# An antibody Fv against a Streptomyces AbrB/MazE/SpoVT family protein

The surface this antibody covered was built around a helix with exposed arginines. A glycine-containing loop led away from the helix toward acidic residues, and a stretch of strand lay alongside. This patch belonged to the target, an AbrB/MazE/SpoVT family DNA-binding domain-containing protein from Streptomyces. All structures and binding outcomes described here were computed predictions, not measurements.

Target sequence: MNDGTPAQPRVVVEEPHDGRRRVRIDGEDVGVVVNAEELRRLLTRTGLTDEDTPVDDPRLIDWQGGGPDDWPAA

Starting Fv: VH: QVQLVQSGAEVKKPGASVKVSCKAFGYTTNVLLVHWVRQAPGQGLEWVGWIRTNNGRTNYAQKFQGRVTMTRDTSISTAYMELSRLRSDDTAVYYCARFGGPYDPFIGFAYWGQGTMVTVSS VL: DIQMTQSPSSVSASVGDRVTIACRASQSVSSALNWYQQRPGKAPQLLIYAASNLLSGVPSRFSGSGSGTDFTLTINSLQPEDFATYYCQQDYTTPFTFGGGTKLEIK

Folding the sequences together gives this model.
Amino acid sequence: MNDGTPAQPRVVVEEPHDGRRRVRIDGEDVGVVVNAEELRRLLTRTGLTDEDTPVDDPRLIDWQGGGPDDWPAA
Amino acid sequence: QVQLVQSGAEVKKPGASVKVSCKAFGYTTNVLLVHWVRQAPGQGLEWVGWIRTNNGRTNYAQKFQGRVTMTRDTSISTAYMELSRLRSDDTAVYYCARFGGPYDPFIGFAYWGQGTMVTVSS
Amino acid sequence: DIQMTQSPSSVSASVGDRVTIACRASQSVSSALNWYQQRPGKAPQLLIYAASNLLSGVPSRFSGSGSGTDFTLTINSLQPEDFATYYCQQDYTTPFTFGGGTKLEIK
Repeated sequence: MNDGTPAQPRVVVEEPHDGRRRVRIDGEDVGVVVNAEELRRLLTRTGLTDEDTPVDDPRLIDWQGGGPDDWPAA
Repeated sequence: QVQLVQSGAEVKKPGASVKVSCKAFGYTTNVLLVHWVRQAPGQGLEWVGWIRTNNGRTNYAQKFQGRVTMTRDTSISTAYMELSRLRSDDTAVYYCARFGGPYDPFIGFAYWGQGTMVTVSS
Repeated sequence: DIQMTQSPSSVSASVGDRVTIACRASQSVSSALNWYQQRPGKAPQLLIYAASNLLSGVPSRFSGSGSGTDFTLTINSLQPEDFATYYCQQDYTTPFTFGGGTKLEIK
């Protein structure tokens, strides 16, 4: 039985602040992005997108504070 | 800061293989890819491919598919590029490079090895 | 693959001059365009990333502009150490291709 601890996705996209979201990969801060295209480029630059499914895959990406279409400005 | 130190110059005959190493020193945590770029004498820069050091995944420029193999040894922070079936137009300086960071994810190749001259001649 | 075309291939200039080097991509690379300086016998050195961002420690006489397909590197008031070869490079998508280079020579 699962002990209630969810599997940890490798990528965390933090909640937006002023339209900007911090990204962590395996716990490391890898930068700030302002839309899904910048996230795709960031993931490509780390070698994840060549084998990874779309940016809405919860097994890869933990979207905090809204999904890939949610980038509210201040 | 990151320093990349490469293996020494190589002289090879056509048909042979060469393996160039790139050892990383210093802080490297935010960019996992090691890129390889070559430059023939008097010519421009040509991207060869990358290896993701934590899992060994690779991406090669189509021109080098089937002849290039990139590997790594994480225990010594070293990446390798091997080029097989060498021909005279593979004569070049081979560089390893890494993107900059960690605070700006879009910094280009801020870190370069010193280059390894590979000469292919009969 | 995205082709990167630099012009001119070489330019002669004097200390104190302003020089502009152009780089054109065969398709949009957004702002994913870097500029490198390379002196003979040395590895390239990053000057500008993401079209217009000056890398820390690079003199302010260097500037970059453009987006999409058309980019420029401008060097104001050339210094003796600026005589080198300059390369643009896109890092939008693999293969991360370079321009053919522009050799800047002293007149």

Numbering runs sequentially along each chain. Antibody residues carry a VH or VL label, and all others belong to the target. Each variant was made from, and compared with, the best design so far, called the parent.

## The helix and its edges

VL D91Q appeared, in the model, to leave the antibody far worse at binding. VL Asp91 had formed salt bridges with target Arg41 and Arg45, which sit a helical turn apart. With glutamine there, no reliable bound arrangement emerged. Glutamine can hydrogen-bond but has no charge, so the lost pairing with the arginines was the likely cause.

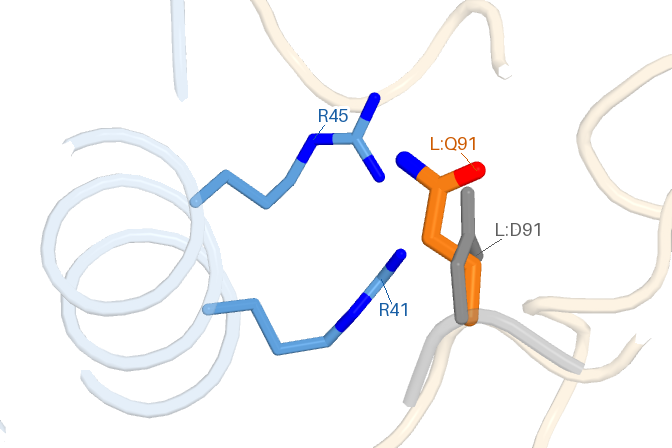
VL D91Q laid onto the parent's pose, with the old side chain gray, the new one orange, and target Arg41 and Arg45 blue. The close-ups each come from a single predicted structure, whose polar contacts are dashed; the description keeps to bonds found in a majority of the models.

VH W50Y with P105F was expected to make binding much weaker. VH Trp50 had only grazed target Asp50, whereas VH Pro105 had rested against Gly31 and Leu42 and made a backbone hydrogen bond to Arg45. The variant could not be placed with confidence. Phenylalanine may have crowded the space between strand and helix, though either substitution could have been responsible.

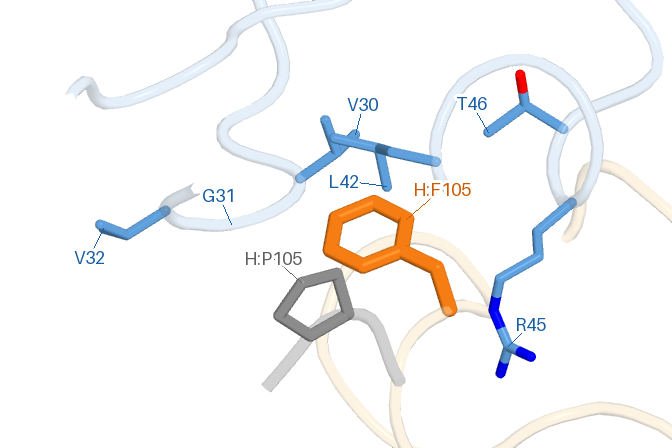
VH P105F laid onto the parent's pose near target Gly31, Leu42 and Arg45.

The VH P105V and G108V variant was predicted to bind far less tightly than the parent. Besides losing the same proline, it added a side chain where VH Gly108 had brushed target Arg45, and its position on the target became uncertain. Branched valines might have distorted CDR-H3, but their effects were not separated.

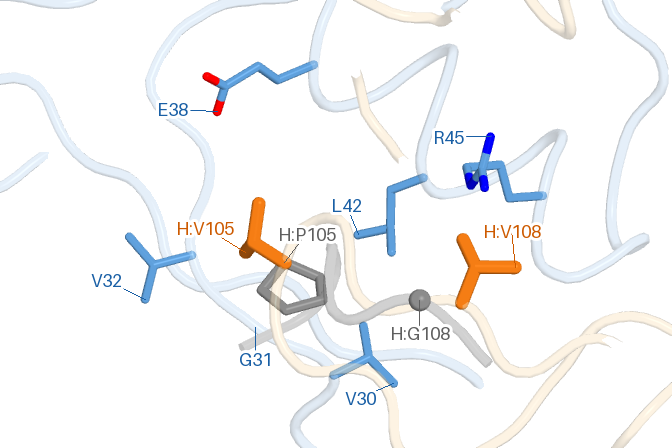
VH P105V and G108V with target Gly31, Glu38, Leu42 and Arg45.

## The loop after the helix

The sequence containing VH N30Y and L33Q bound much more loosely in the model. VH Asn30 had lightly touched the target strand from Glu28 to Val30, and VH Leu33 had lain against Gly47. No dependable complex remained to inspect. Glycine leaves its backbone open to a nonpolar neighbor, a role glutamine may have filled poorly, although the bulky tyrosine was also a suspect.

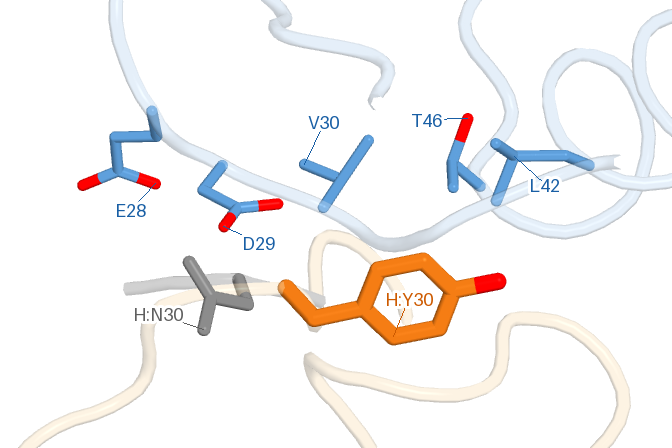
VH N30Y beside target Glu28, Asp29 and Val30.

For VH R52W with F99Y, predicted affinity fell sharply. VH Arg52 had leaned on target Gly47 and VH Phe99 on Arg45, but the variant found no convincing fit. A broad indole beside the loop or an extra hydroxyl beside the helix could each have upset close packing.

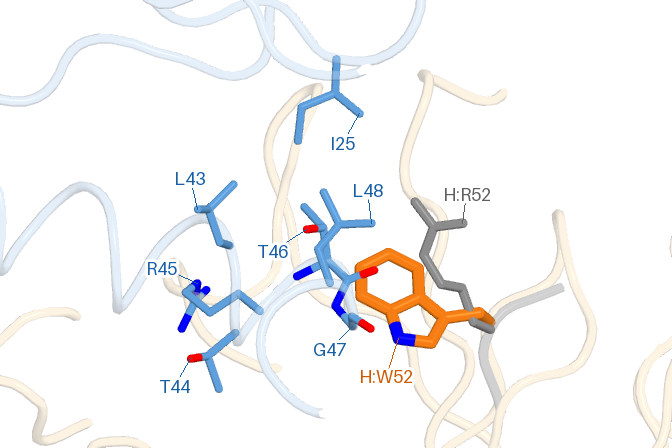
VH R52W laid onto the parent's pose near target Thr46, Gly47 and Leu48.

## The charged rim and the helix face

Relative to the parent, VH N54E made the modelled interaction stronger. VH Asn54 had scarcely reached target Arg10, whereas glutamate formed a salt bridge with it, apparently outweighing the like charge of nearby Asp26. Elsewhere, VL Thr93 gained a hydrogen bond to target Glu51. This variant replaced the starting design as the parent.

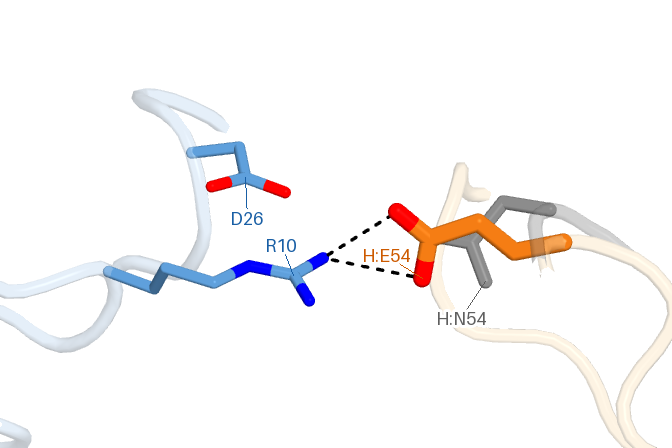
VH N54E with target Arg10 and Asp26.

VH E54W with VL T93W left the antibody far worse at binding in the prediction. These substitutions removed the side chains that had paired with target Arg10 and Glu51, and no trustworthy pose resulted. Large aromatic rings were plausibly poor partners for those charged residues, though the blame could not be divided.

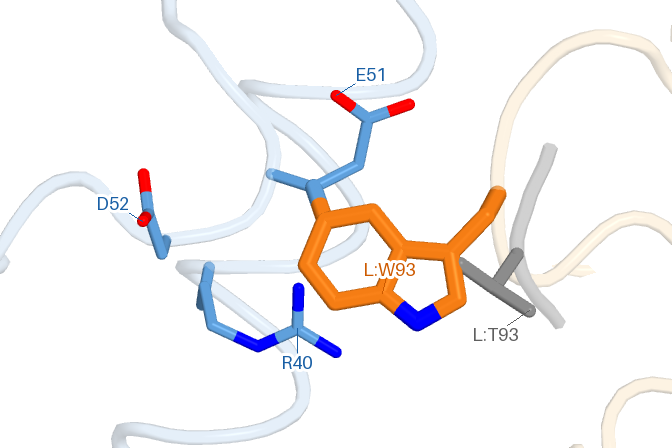
VL T93W near target Arg40, Glu51 and Asp52.

There was reason to expect much weaker binding from VH T28S with F106P. VH Thr28 had merely skimmed target Glu28, while VH Phe106 had spread across Glu38, Arg41, Leu42 and Arg45. The new complex was too uncertain to interpret. Losing that aromatic cover seemed the likelier cause, but it was not tested alone.

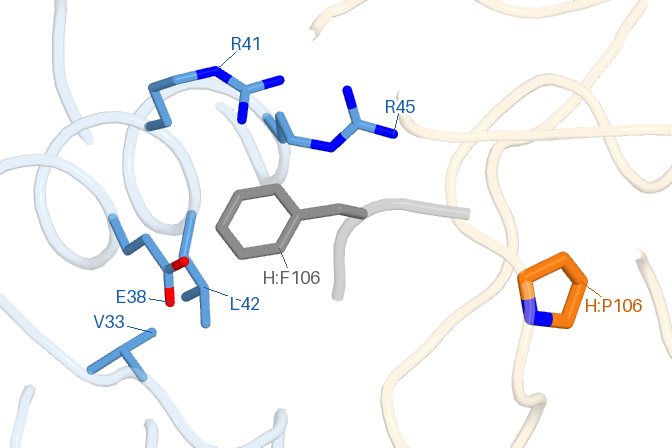
VH F106P laid onto the parent's pose against target Glu38, Arg41, Leu42 and Arg45.

## Around CDR-H2

The variant combining VH R52K, VH F99I and VL Y92L was predicted to bind less tightly. VH Lys52 kept the arginine's contact with target Gly47, adding a hydrogen bond to its backbone and a salt bridge to Asp50. VH Ile99 and VL Leu92 still met Arg45 and Arg41, respectively. In CDR-H1, VH Asn30 and VH Leu32 gained contacts, while VH Leu33 lost its hold on Arg45 and Thr46. These contacts did not readily explain the decline, though aromatic rings may suit arginines better than aliphatic chains do.

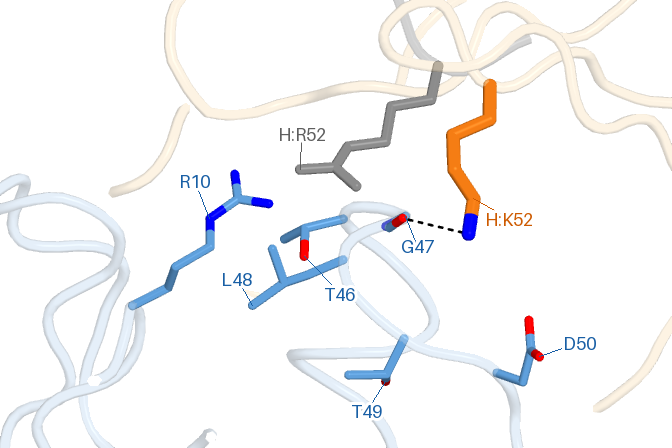
VH R52K with target Arg10, Gly47 and Asp50.

The sequence carrying VH R57N and I107E was computed to bind more loosely. VH Arg57 had formed a salt bridge with target Asp50, but asparagine made no lasting contact. VH Glu107 preserved the isoleucine's backbone hydrogen bond to Arg45. VH Arg52 also slipped off Gly47, and VL Thr94 lost a backbone hydrogen bond to Glu51. The missing charge pair may have contributed.

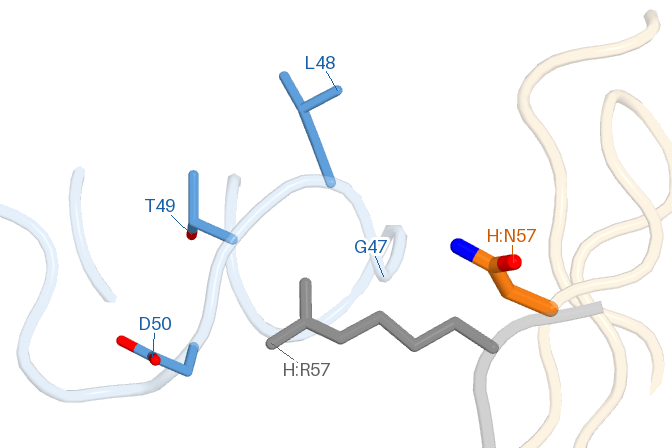
VH R57N beside the target loop from Gly47 to Asp50.

For VH N30G with E54R, modelled affinity dropped. VH Asn30 had no steady partner in this parent, and glycine only grazed target Glu28. VH Arg54 gave up the glutamate's bridge to Arg10 for one to Glu28, plus a hydrogen bond to the Asp26 backbone. Either that was a poor exchange, or perhaps glycine loosened CDR-H1.

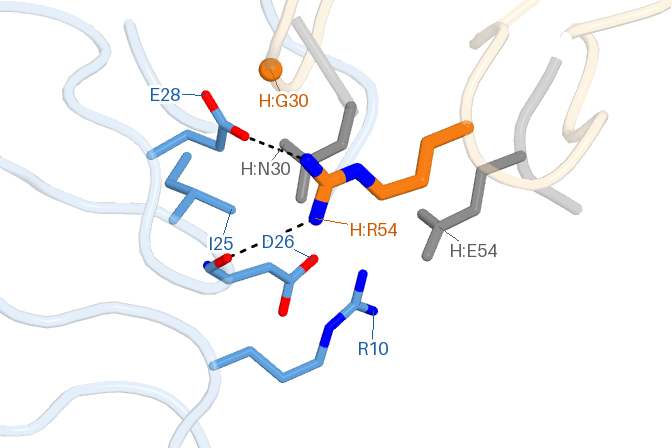
VH E54R and N30G with target Arg10, Asp26 and Glu28.

VH R52N with P102S made the predicted interaction far stronger than the parent's. VH Arg52 had touched target Gly47 while holding a positive charge near Arg10. Asparagine removed that charge and hydrogen-bonded to the Gly47 backbone. VH Ser102, like the proline, only brushed the strand.

Nearby, VH Leu32 settled against target Thr46 with a backbone-to-backbone hydrogen bond, and VH Thr29 hydrogen-bonded to Glu28. VH Leu33 drew away from Arg45 and Thr46, and VH Pro105 from Gly31. Relief of repulsion was a plausible explanation, but the gain belonged to the pair, and both were carried forward.

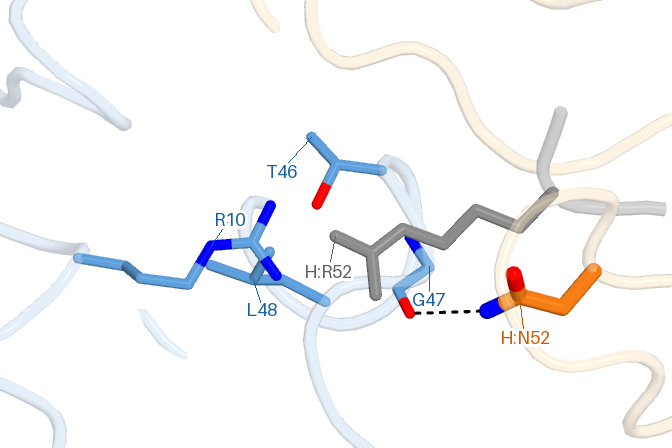
VH R52N with target Arg10, Thr46 and Gly47.

## Packing along the helix and loop

In the model, VH L33W appeared to leave the antibody far worse at binding. VH Leu33 had sat against target Gly47, and with tryptophan the antibody had no credible placement. The site probably suited a moderately sized nonpolar side chain, which would also fit the earlier glutamine variant.

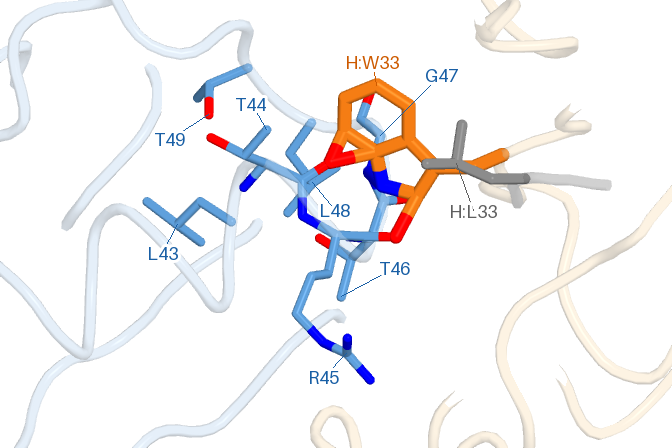
VH L33W near target Thr46, Gly47 and Leu48.

VH P105I was expected to leave binding about the same. Isoleucine kept the proline's contact with target Leu42 and its backbone hydrogen bond to Arg45. It added packing against Arg45 and Thr46 and a backbone-to-backbone hydrogen bond with Val30, while VH Thr29 lost its bond to Glu28. Proline thus seemed replaceable, but the added contacts brought no clear gain, and the parent stayed.

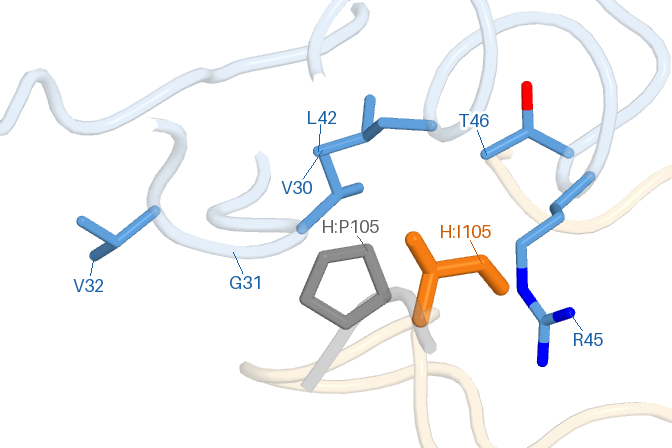
VH P105I with target Val30, Leu42, Arg45 and Thr46.

## The margins of the interface

The VL F96Y variant was predicted to bind about as well as the parent. VL Phe96 had no consistent target contact, and tyrosine only just reached Glu51, while VL Tyr92 regained contact with Arg41. The added hydroxyl seemed to have little to do, and the substitution was not kept.

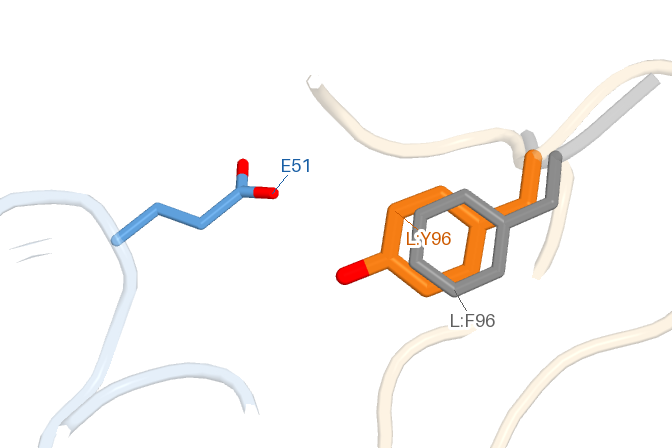
VL F96Y near target Glu51.

The sequence containing VH T29K, V31Q and S102K bound more tightly in the model. VH Lys29 traded the threonine's hydrogen bond to target Glu28 for glancing contact with Asp26 and Glu28. VH Gln31 brushed Thr46, as valine had, and also Arg45. VH Lys102, like serine, lightly touched Glu28 through Val30. Such faint contacts did not explain the gain, though the lysines may have been attracted to this acidic stretch from a distance. All three substitutions were kept.

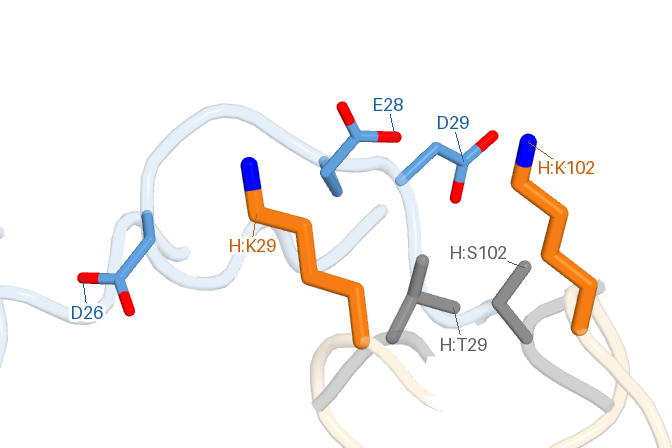
VH S102K and T29K with target Asp26, Glu28 and Asp29.

## The whole interface

That last variant was the best overall, with predicted binding far stronger than at the start. It differed from the starting Fv by VH T29K, V31Q, R52N, N54E and P102K.

Final Fv: VH: QVQLVQSGAEVKKPGASVKVSCKAFGYTKNQLLVHWVRQAPGQGLEWVGWINTENGRTNYAQKFQGRVTMTRDTSISTAYMELSRLRSDDTAVYYCARFGGKYDPFIGFAYWGQGTMVTVSS VL: DIQMTQSPSSVSASVGDRVTIACRASQSVSSALNWYQQRPGKAPQLLIYAASNLLSGVPSRFSGSGSGTDFTLTINSLQPEDFATYYCQQDYTTPFTFGGGTKLEIK

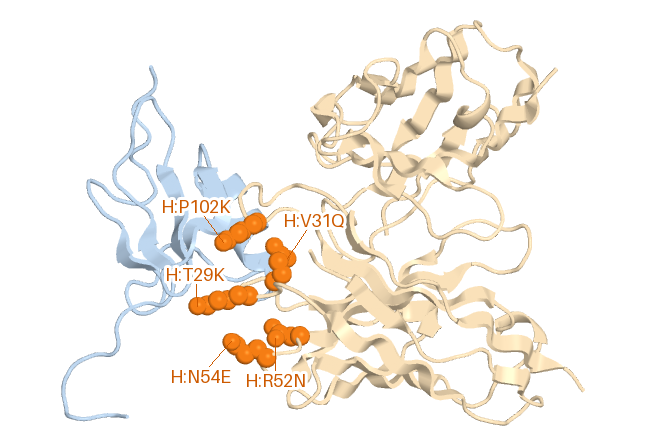
The final complex, with the target pale blue, the antibody pale orange, and side chains that differ from the start as orange spheres.

On the target helix, the predictions favored a negative charge at VL 91, facing Arg41 and Arg45. The best design surrounded these arginines with aromatic rings at VH 99, VH 106 and VL 92, though those were only varied in combinations. Backbone hydrogen bonds tied VH 105 through 107 to Arg45, and either proline or isoleucine served at VH 105.

Beyond the helix, the predictions favored leucine at VH 33 against Gly47 and an acid at VH 54 for Arg10. Grouped substitutions also pointed toward a small, neutral hydrogen-bonding residue at VH 52, arginine at VH 57 for Asp50, and lysines near the acidic strand. The clearest things to avoid were neutralizing VL Asp91 and putting a bulky ring at VH 33. Extra contacts alone were no guarantee of better predicted binding.